# Mutating a nanobody against a DUF2513 protein

The target was a DUF2513 domain-containing protein from Burkholderiales.

Target sequence: MKRDWDTIRSVLEEIEGLGEQQFQGAQYSYGQDTPPDETERVRHLLLLRDAGFIQGVRFDSLGGPGIASPELTWEGHELLDIIRSKTVWTKVKSMAKDKGLELSLDAVKALGKVALDQVIGGIA

Starting nanobody, numbered sequentially along the chain: EVQLQASGGGLVQAGGSLRLSCAASRSLSDFLRMGWYRQAPGKQRELVASITSDGTIKYPDSVKGRFAISRDNAENTVYLQMNSLKPEDTAVYYCNTRFRGGKHFWGQGTQVTVSS

The structures and binding effects described here are computed estimates, and only experiments could confirm them.

## R98W, G102V and H104M

This CDR3 triple mutant was predicted to bind far more weakly than the starting design. R98 had formed salt bridges with the target's E14 and E38, H104 had lain against target residues D33 to P35 and E38, and G102 had only grazed the surface. The mutant had no reliable placement. Losing the salt bridges plausibly hurt, but the mutations could not be separated.

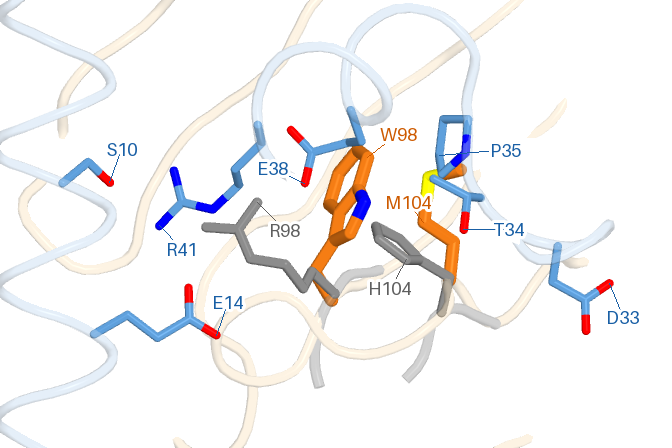
H104M and R98W, overlaid on the earlier pose, with old side chains gray, new ones orange and target residues, including E14, P35 and E38, blue. Dashes in these pictures mark polar contacts in a single prediction; a bond that most other predictions lack is treated as absent in the text.

## R100V

R100V alone scored far below the starting design. The long arginine in CDR3 had rested against the target's F23. Valine may have lacked the reach in this loop arrangement, although the docking was too uncertain to tell.

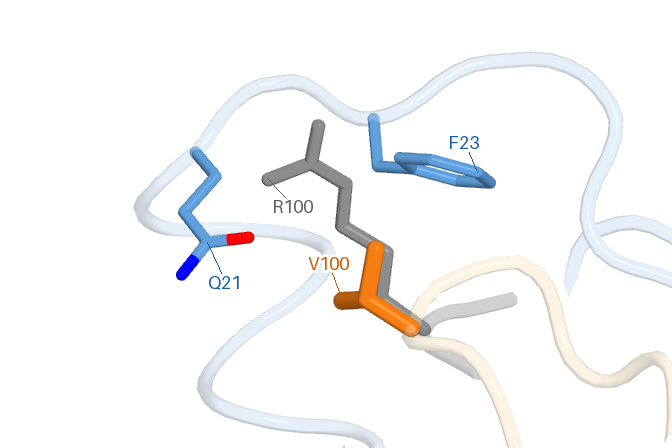
R100V overlaid on the earlier pose, with target Q21 and F23.

## L32V, R33Y and R98Y

Predicted affinity was much lower with these mutations, and no dependable complex emerged. In CDR1, L32 had touched the target's E14, while R33 had paired with its D37 and E38. Replacing both R33 and R98 with neutral tyrosines probably left these acidic residues without charge partners.

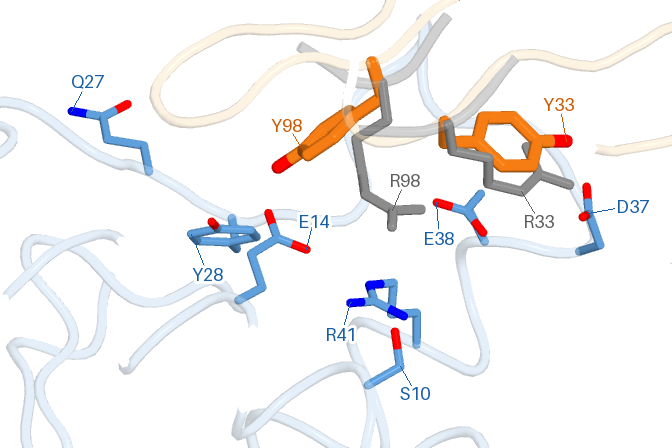
R98Y and R33Y overlaid on the earlier pose, with target E14, D37 and E38.

## L32Y

With L32Y alone, the modelled interface deteriorated sharply. A larger, more polar ring replaced the leucine beside the target's helical E14, but without a trustworthy structure the cause remained unclear.

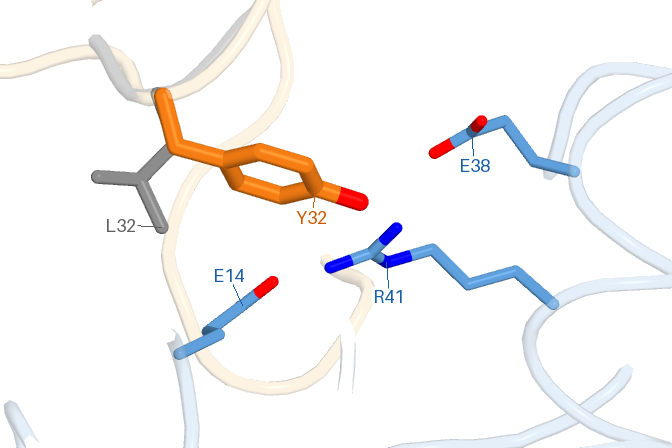
L32Y overlaid on the earlier pose, with target E14, E38 and R41.

## L32Y, R100V and G102S

Together, these mutations were predicted to bind more tightly, and the mutant became the best design so far. Y32 kept the contact with target E14, and V100 met the target's L18 instead of F23. Where glycine had made little contact, S102 lay along target Y28 and S29, hydrogen-bonding to the backbone of S29 and, through its own backbone, to that of Q27. The neighboring G101 traded its bond with target Q27 for one with Y28.

L32Y and R100V had each been costly alone, so their effects depended on context. Serine may have settled CDR3 against the target loop, but G102S was never tested by itself.

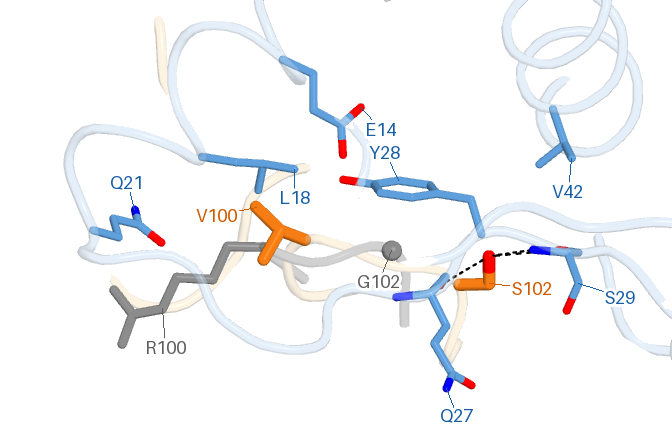
G102S and R100V, with target L18, Q27, Y28 and S29.

## R33P, N96Q and G101L

This combination was expected to reduce affinity severely relative to the new best design, and its position on the target was unresolved. Proline removed the charge that had paired with target D37 and E38, and leucine added bulk where G101 had bonded to target Y28. Either could have been damaging, whereas N96 in CDR3 had only brushed target P35.

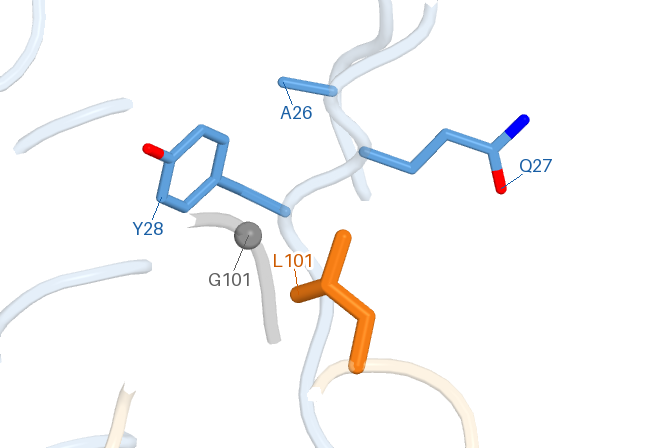
G101L overlaid on the earlier pose, with target A26, Q27 and Y28.

## Y32L

Restoring leucine with Y32L scored below the best design so far. Both side chains lay against the target's E14, so the contacts did not explain the difference. The reversion did show that tyrosine was favored once V100 and S102 were present, and Y32 stayed.

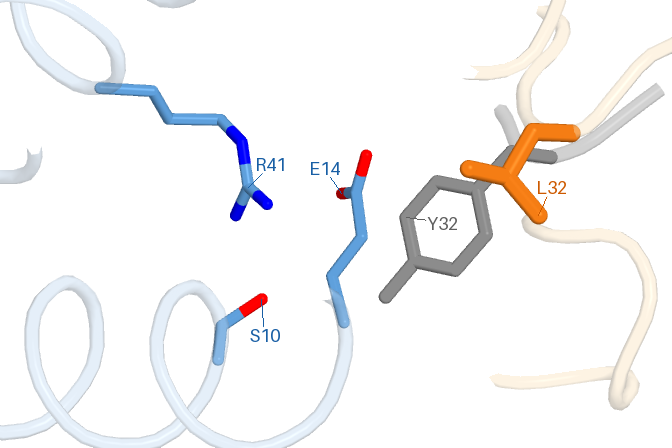
Y32L, with target S10, E14 and R41.

## R98K, G101E and S102T

The modelled interface deteriorated greatly with this set, leaving no credible binding arrangement. Lysine kept the charge facing target E14 and E38 but lacked arginine's broad hydrogen-bonding group. Glutamate and threonine added bulk where CDR3 had hugged target Q27 to S29. No single mutation could be blamed.

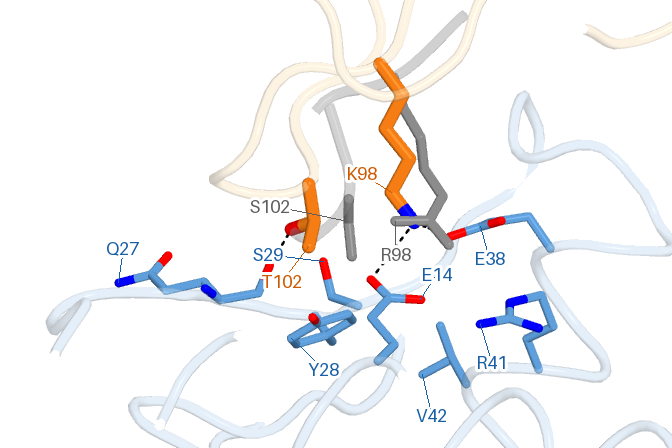
R98K and S102T, with target E14, Q27, Y28, S29 and E38.

## G101L

On its own, G101L was predicted to bind much more weakly and could not be placed with confidence. Glycine had hydrogen-bonded to target Y28 through its backbone. Leucine has the same backbone atoms, which suggested that the trouble was crowding or the loss of a conformation open to glycine.

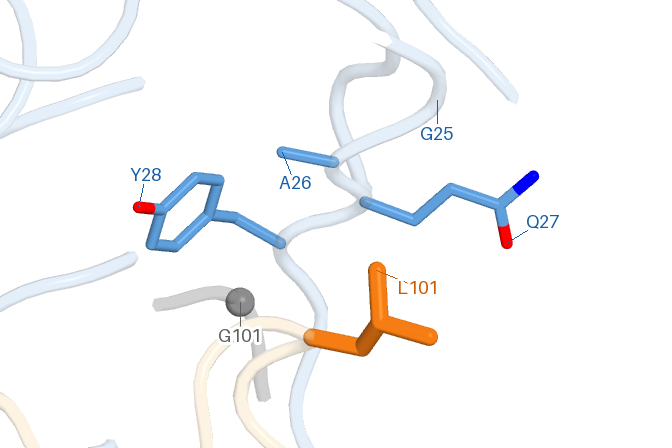
G101L overlaid on the earlier pose, with target A26, Q27 and Y28.

## R33E

Reversing a charge with R33E gave a far lower predicted affinity. Arginine had formed salt bridges with D37 and E38 on a target helix. No firm pose was found, but a glutamate facing those carboxylates would be expected to turn attraction into repulsion.

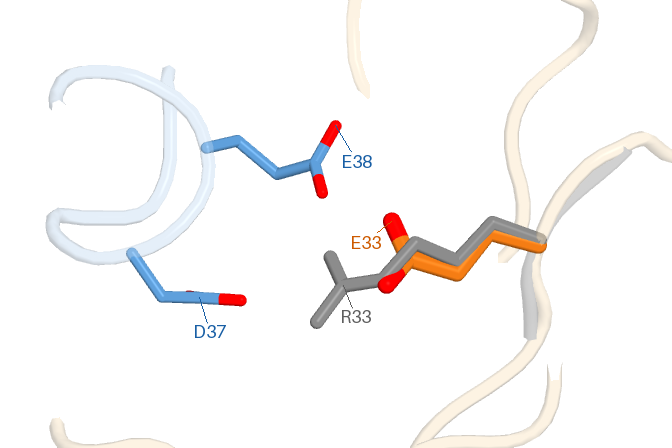
R33E overlaid on the earlier pose, with target D37 and E38.

## G101R

G101R also scored far below the best design so far, with no convincing complex. Both a hydrophobic and a charged side chain had now disrupted this position. That pointed to glycine's small size or flexibility as what allowed its backbone to reach target Y28.

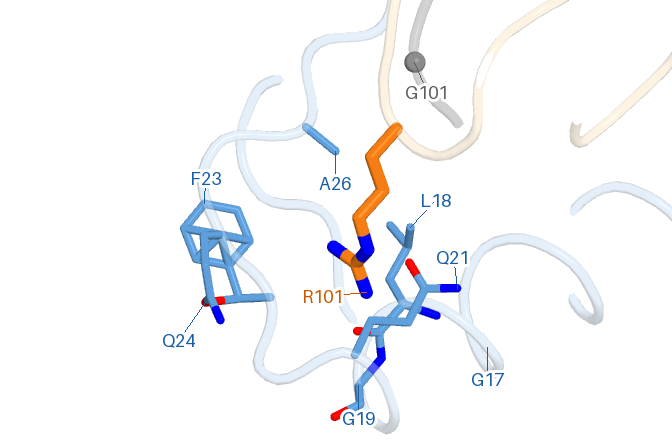
G101R overlaid on the earlier pose, with target L18, F23 and A26.

## R98T

R98T was expected to reduce affinity greatly. Although arginine had sat near the target's like-charged R41, it had also bridged target E14 and E38. The mutant's docking was unreliable, but a short, neutral threonine could not supply those salt bridges, which apparently outweighed any repulsion.

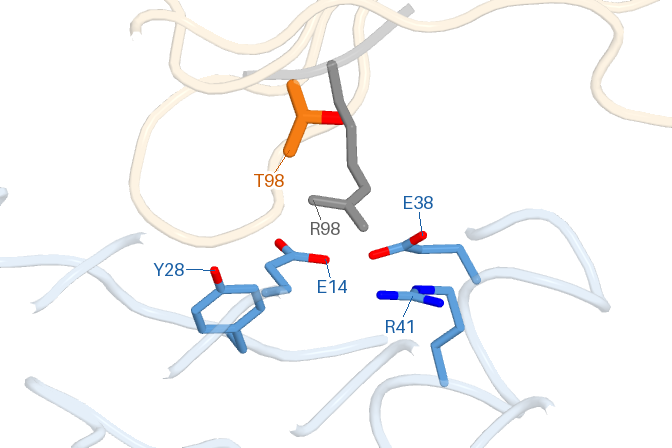
R98T, with target E14, E38 and R41.

## Y32H

Predicted affinity was lower for Y32H. Histidine still touched the target's E14 and even added a hydrogen bond to it, so the contacts alone did not account for the decline. With leucine also below tyrosine in this background, the larger ring may simply have fitted better.

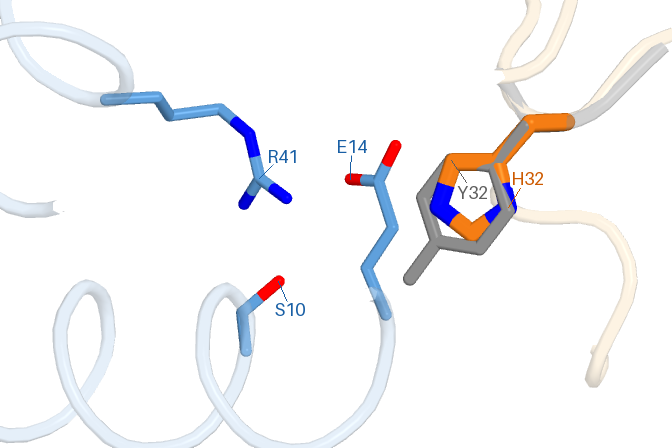
Y32H, with target S10, E14 and R41.

## T52I

The modelled interface improved with T52I in CDR2, and this mutant became the best design so far. Neither threonine nor isoleucine made lasting contact with the target. However, the nanobody's D54 no longer sat close to the target's E13, so the mutation may have acted indirectly, shifting CDR2 and easing a repulsion between negative charges.

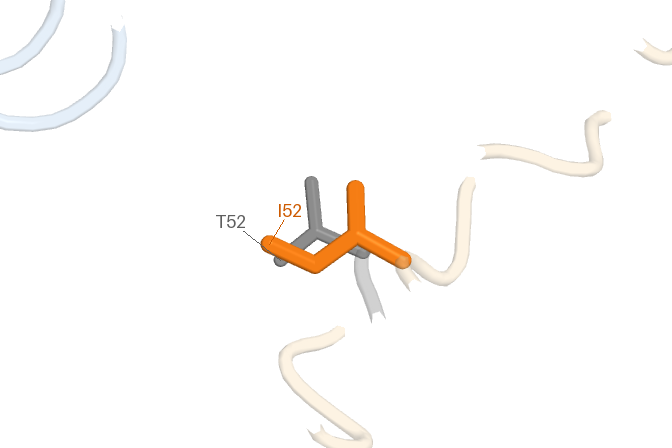
T52I, with no target residue near enough to be drawn.

## R98Y

R98Y was predicted to bind far more weakly than the design carrying I52, and it yielded no secure placement. Tyrosine offered bulk and a hydroxyl but no charge for target E14 and E38. Together with R98T, this suggested that neutral residues, large or small, could not stand in for arginine.

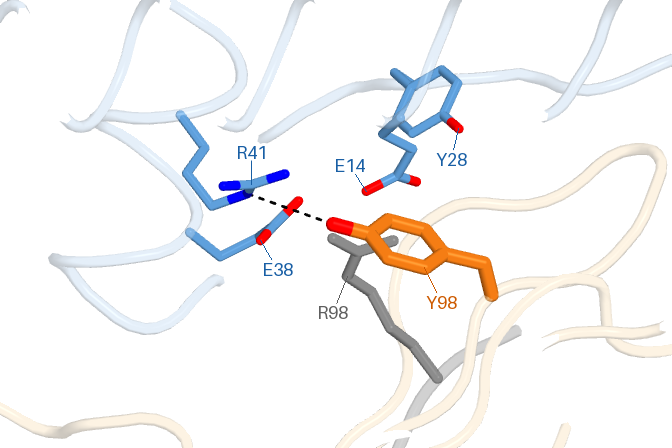
R98Y, with target E14, E38 and R41.

## R33K

R33K left predicted affinity essentially unchanged and was not carried forward. Lysine preserved the salt bridges to target D37 and E38 and the packing against E38, while the nanobody's H104 lost touch with target T34. Positive charge seemed to matter more here than the shape of the group carrying it.

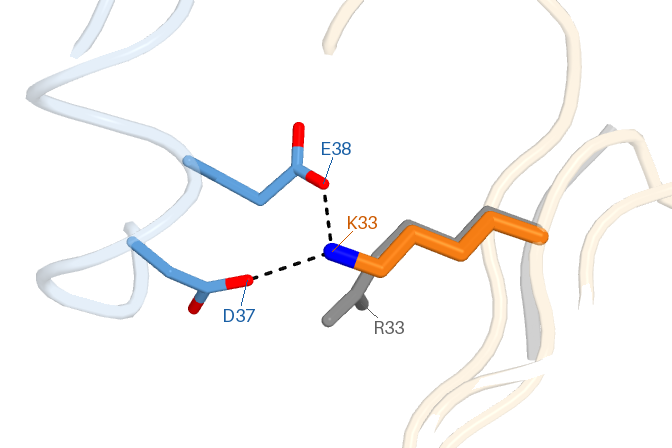
R33K, with target D37 and E38.

## N96Y

N96Y was expected to enhance affinity, and it became the best design so far. Asparagine had made no consistent contact, whereas tyrosine reached the target's P35 and E38. Aromatic rings pack well against proline, which probably helped.

The neighbors adjusted too. The nanobody's H104 gave up target T34 and P35 but gained a hydrogen bond to D33, and framework residue L47 lost contact with target D37.

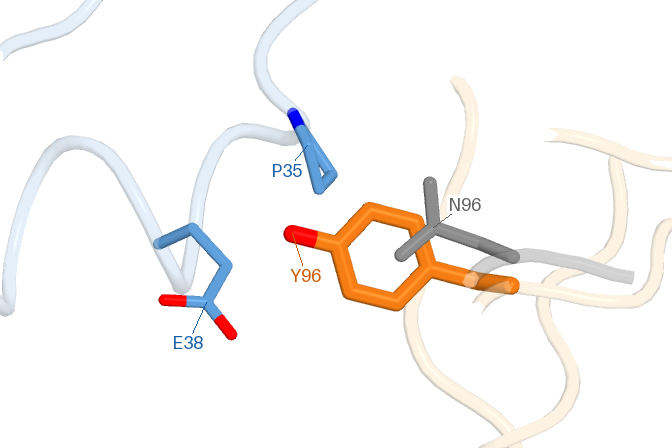
N96Y, with target P35 and E38.

## R33K alongside Y96

In this background, R33K again scored about level with the best design so far, so arginine was retained. Lysine kept the salt bridges to target D37 and E38 but no longer packed against E38, and the nanobody's Q44 picked up a contact with target P36.

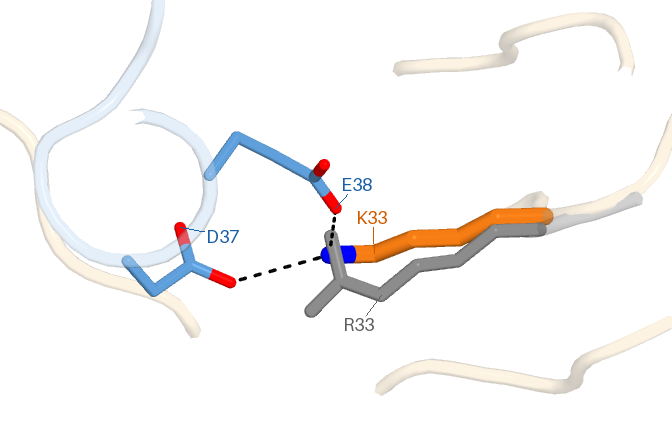
R33K, with target D37 and E38.

## The final design

The best design overall carried L32Y, T52I, N96Y, R100V and G102S. It was predicted to bind far more tightly than the starting nanobody, with a confidently modelled interface.

Final sequence: EVQLQASGGGLVQAGGSLRLSCAASRSLSDFYRMGWYRQAPGKQRELVASIISDGTIKYPDSVKGRFAISRDNAENTVYLQMNSLKPEDTAVYYCYTRFVGSKHFWGQGTQVTVSS

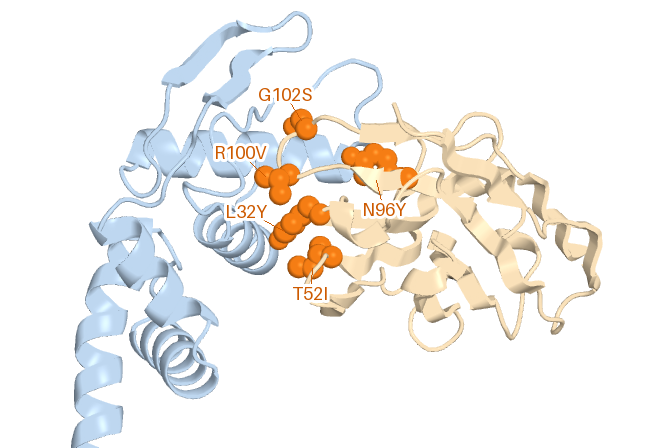
The final complex, with the target pale blue, the nanobody pale orange and side chains that differ from the start as orange spheres.

## What this target wants from a binder

The predictions favored positive charge against the target's acidic helical residues: arginine at nanobody position 98 for E14 and E38, and arginine or lysine at 33 for D37 and E38.

Along the target's Q27 to S29 loop, they favored glycine at 101 and hydrogen-bonding serine at 102, with hydrophobic V100 resting on target L18 and F23. Support for S102 and V100 came only as a combination with Y32, which was preferred beside target E14 in that setting.

Around the target's D33 to D37 stretch, the favored design used rings for both packing and hydrogen bonds: Y96 and H104 from CDR3, and Y37 and W106 from the framework. Of these, only Y96 was tested by a single mutation. I52 appeared to help without touching the target.

The changes to avoid, by these predictions, were neutral residues at 98, negative charge at 33 and bulky side chains at 101.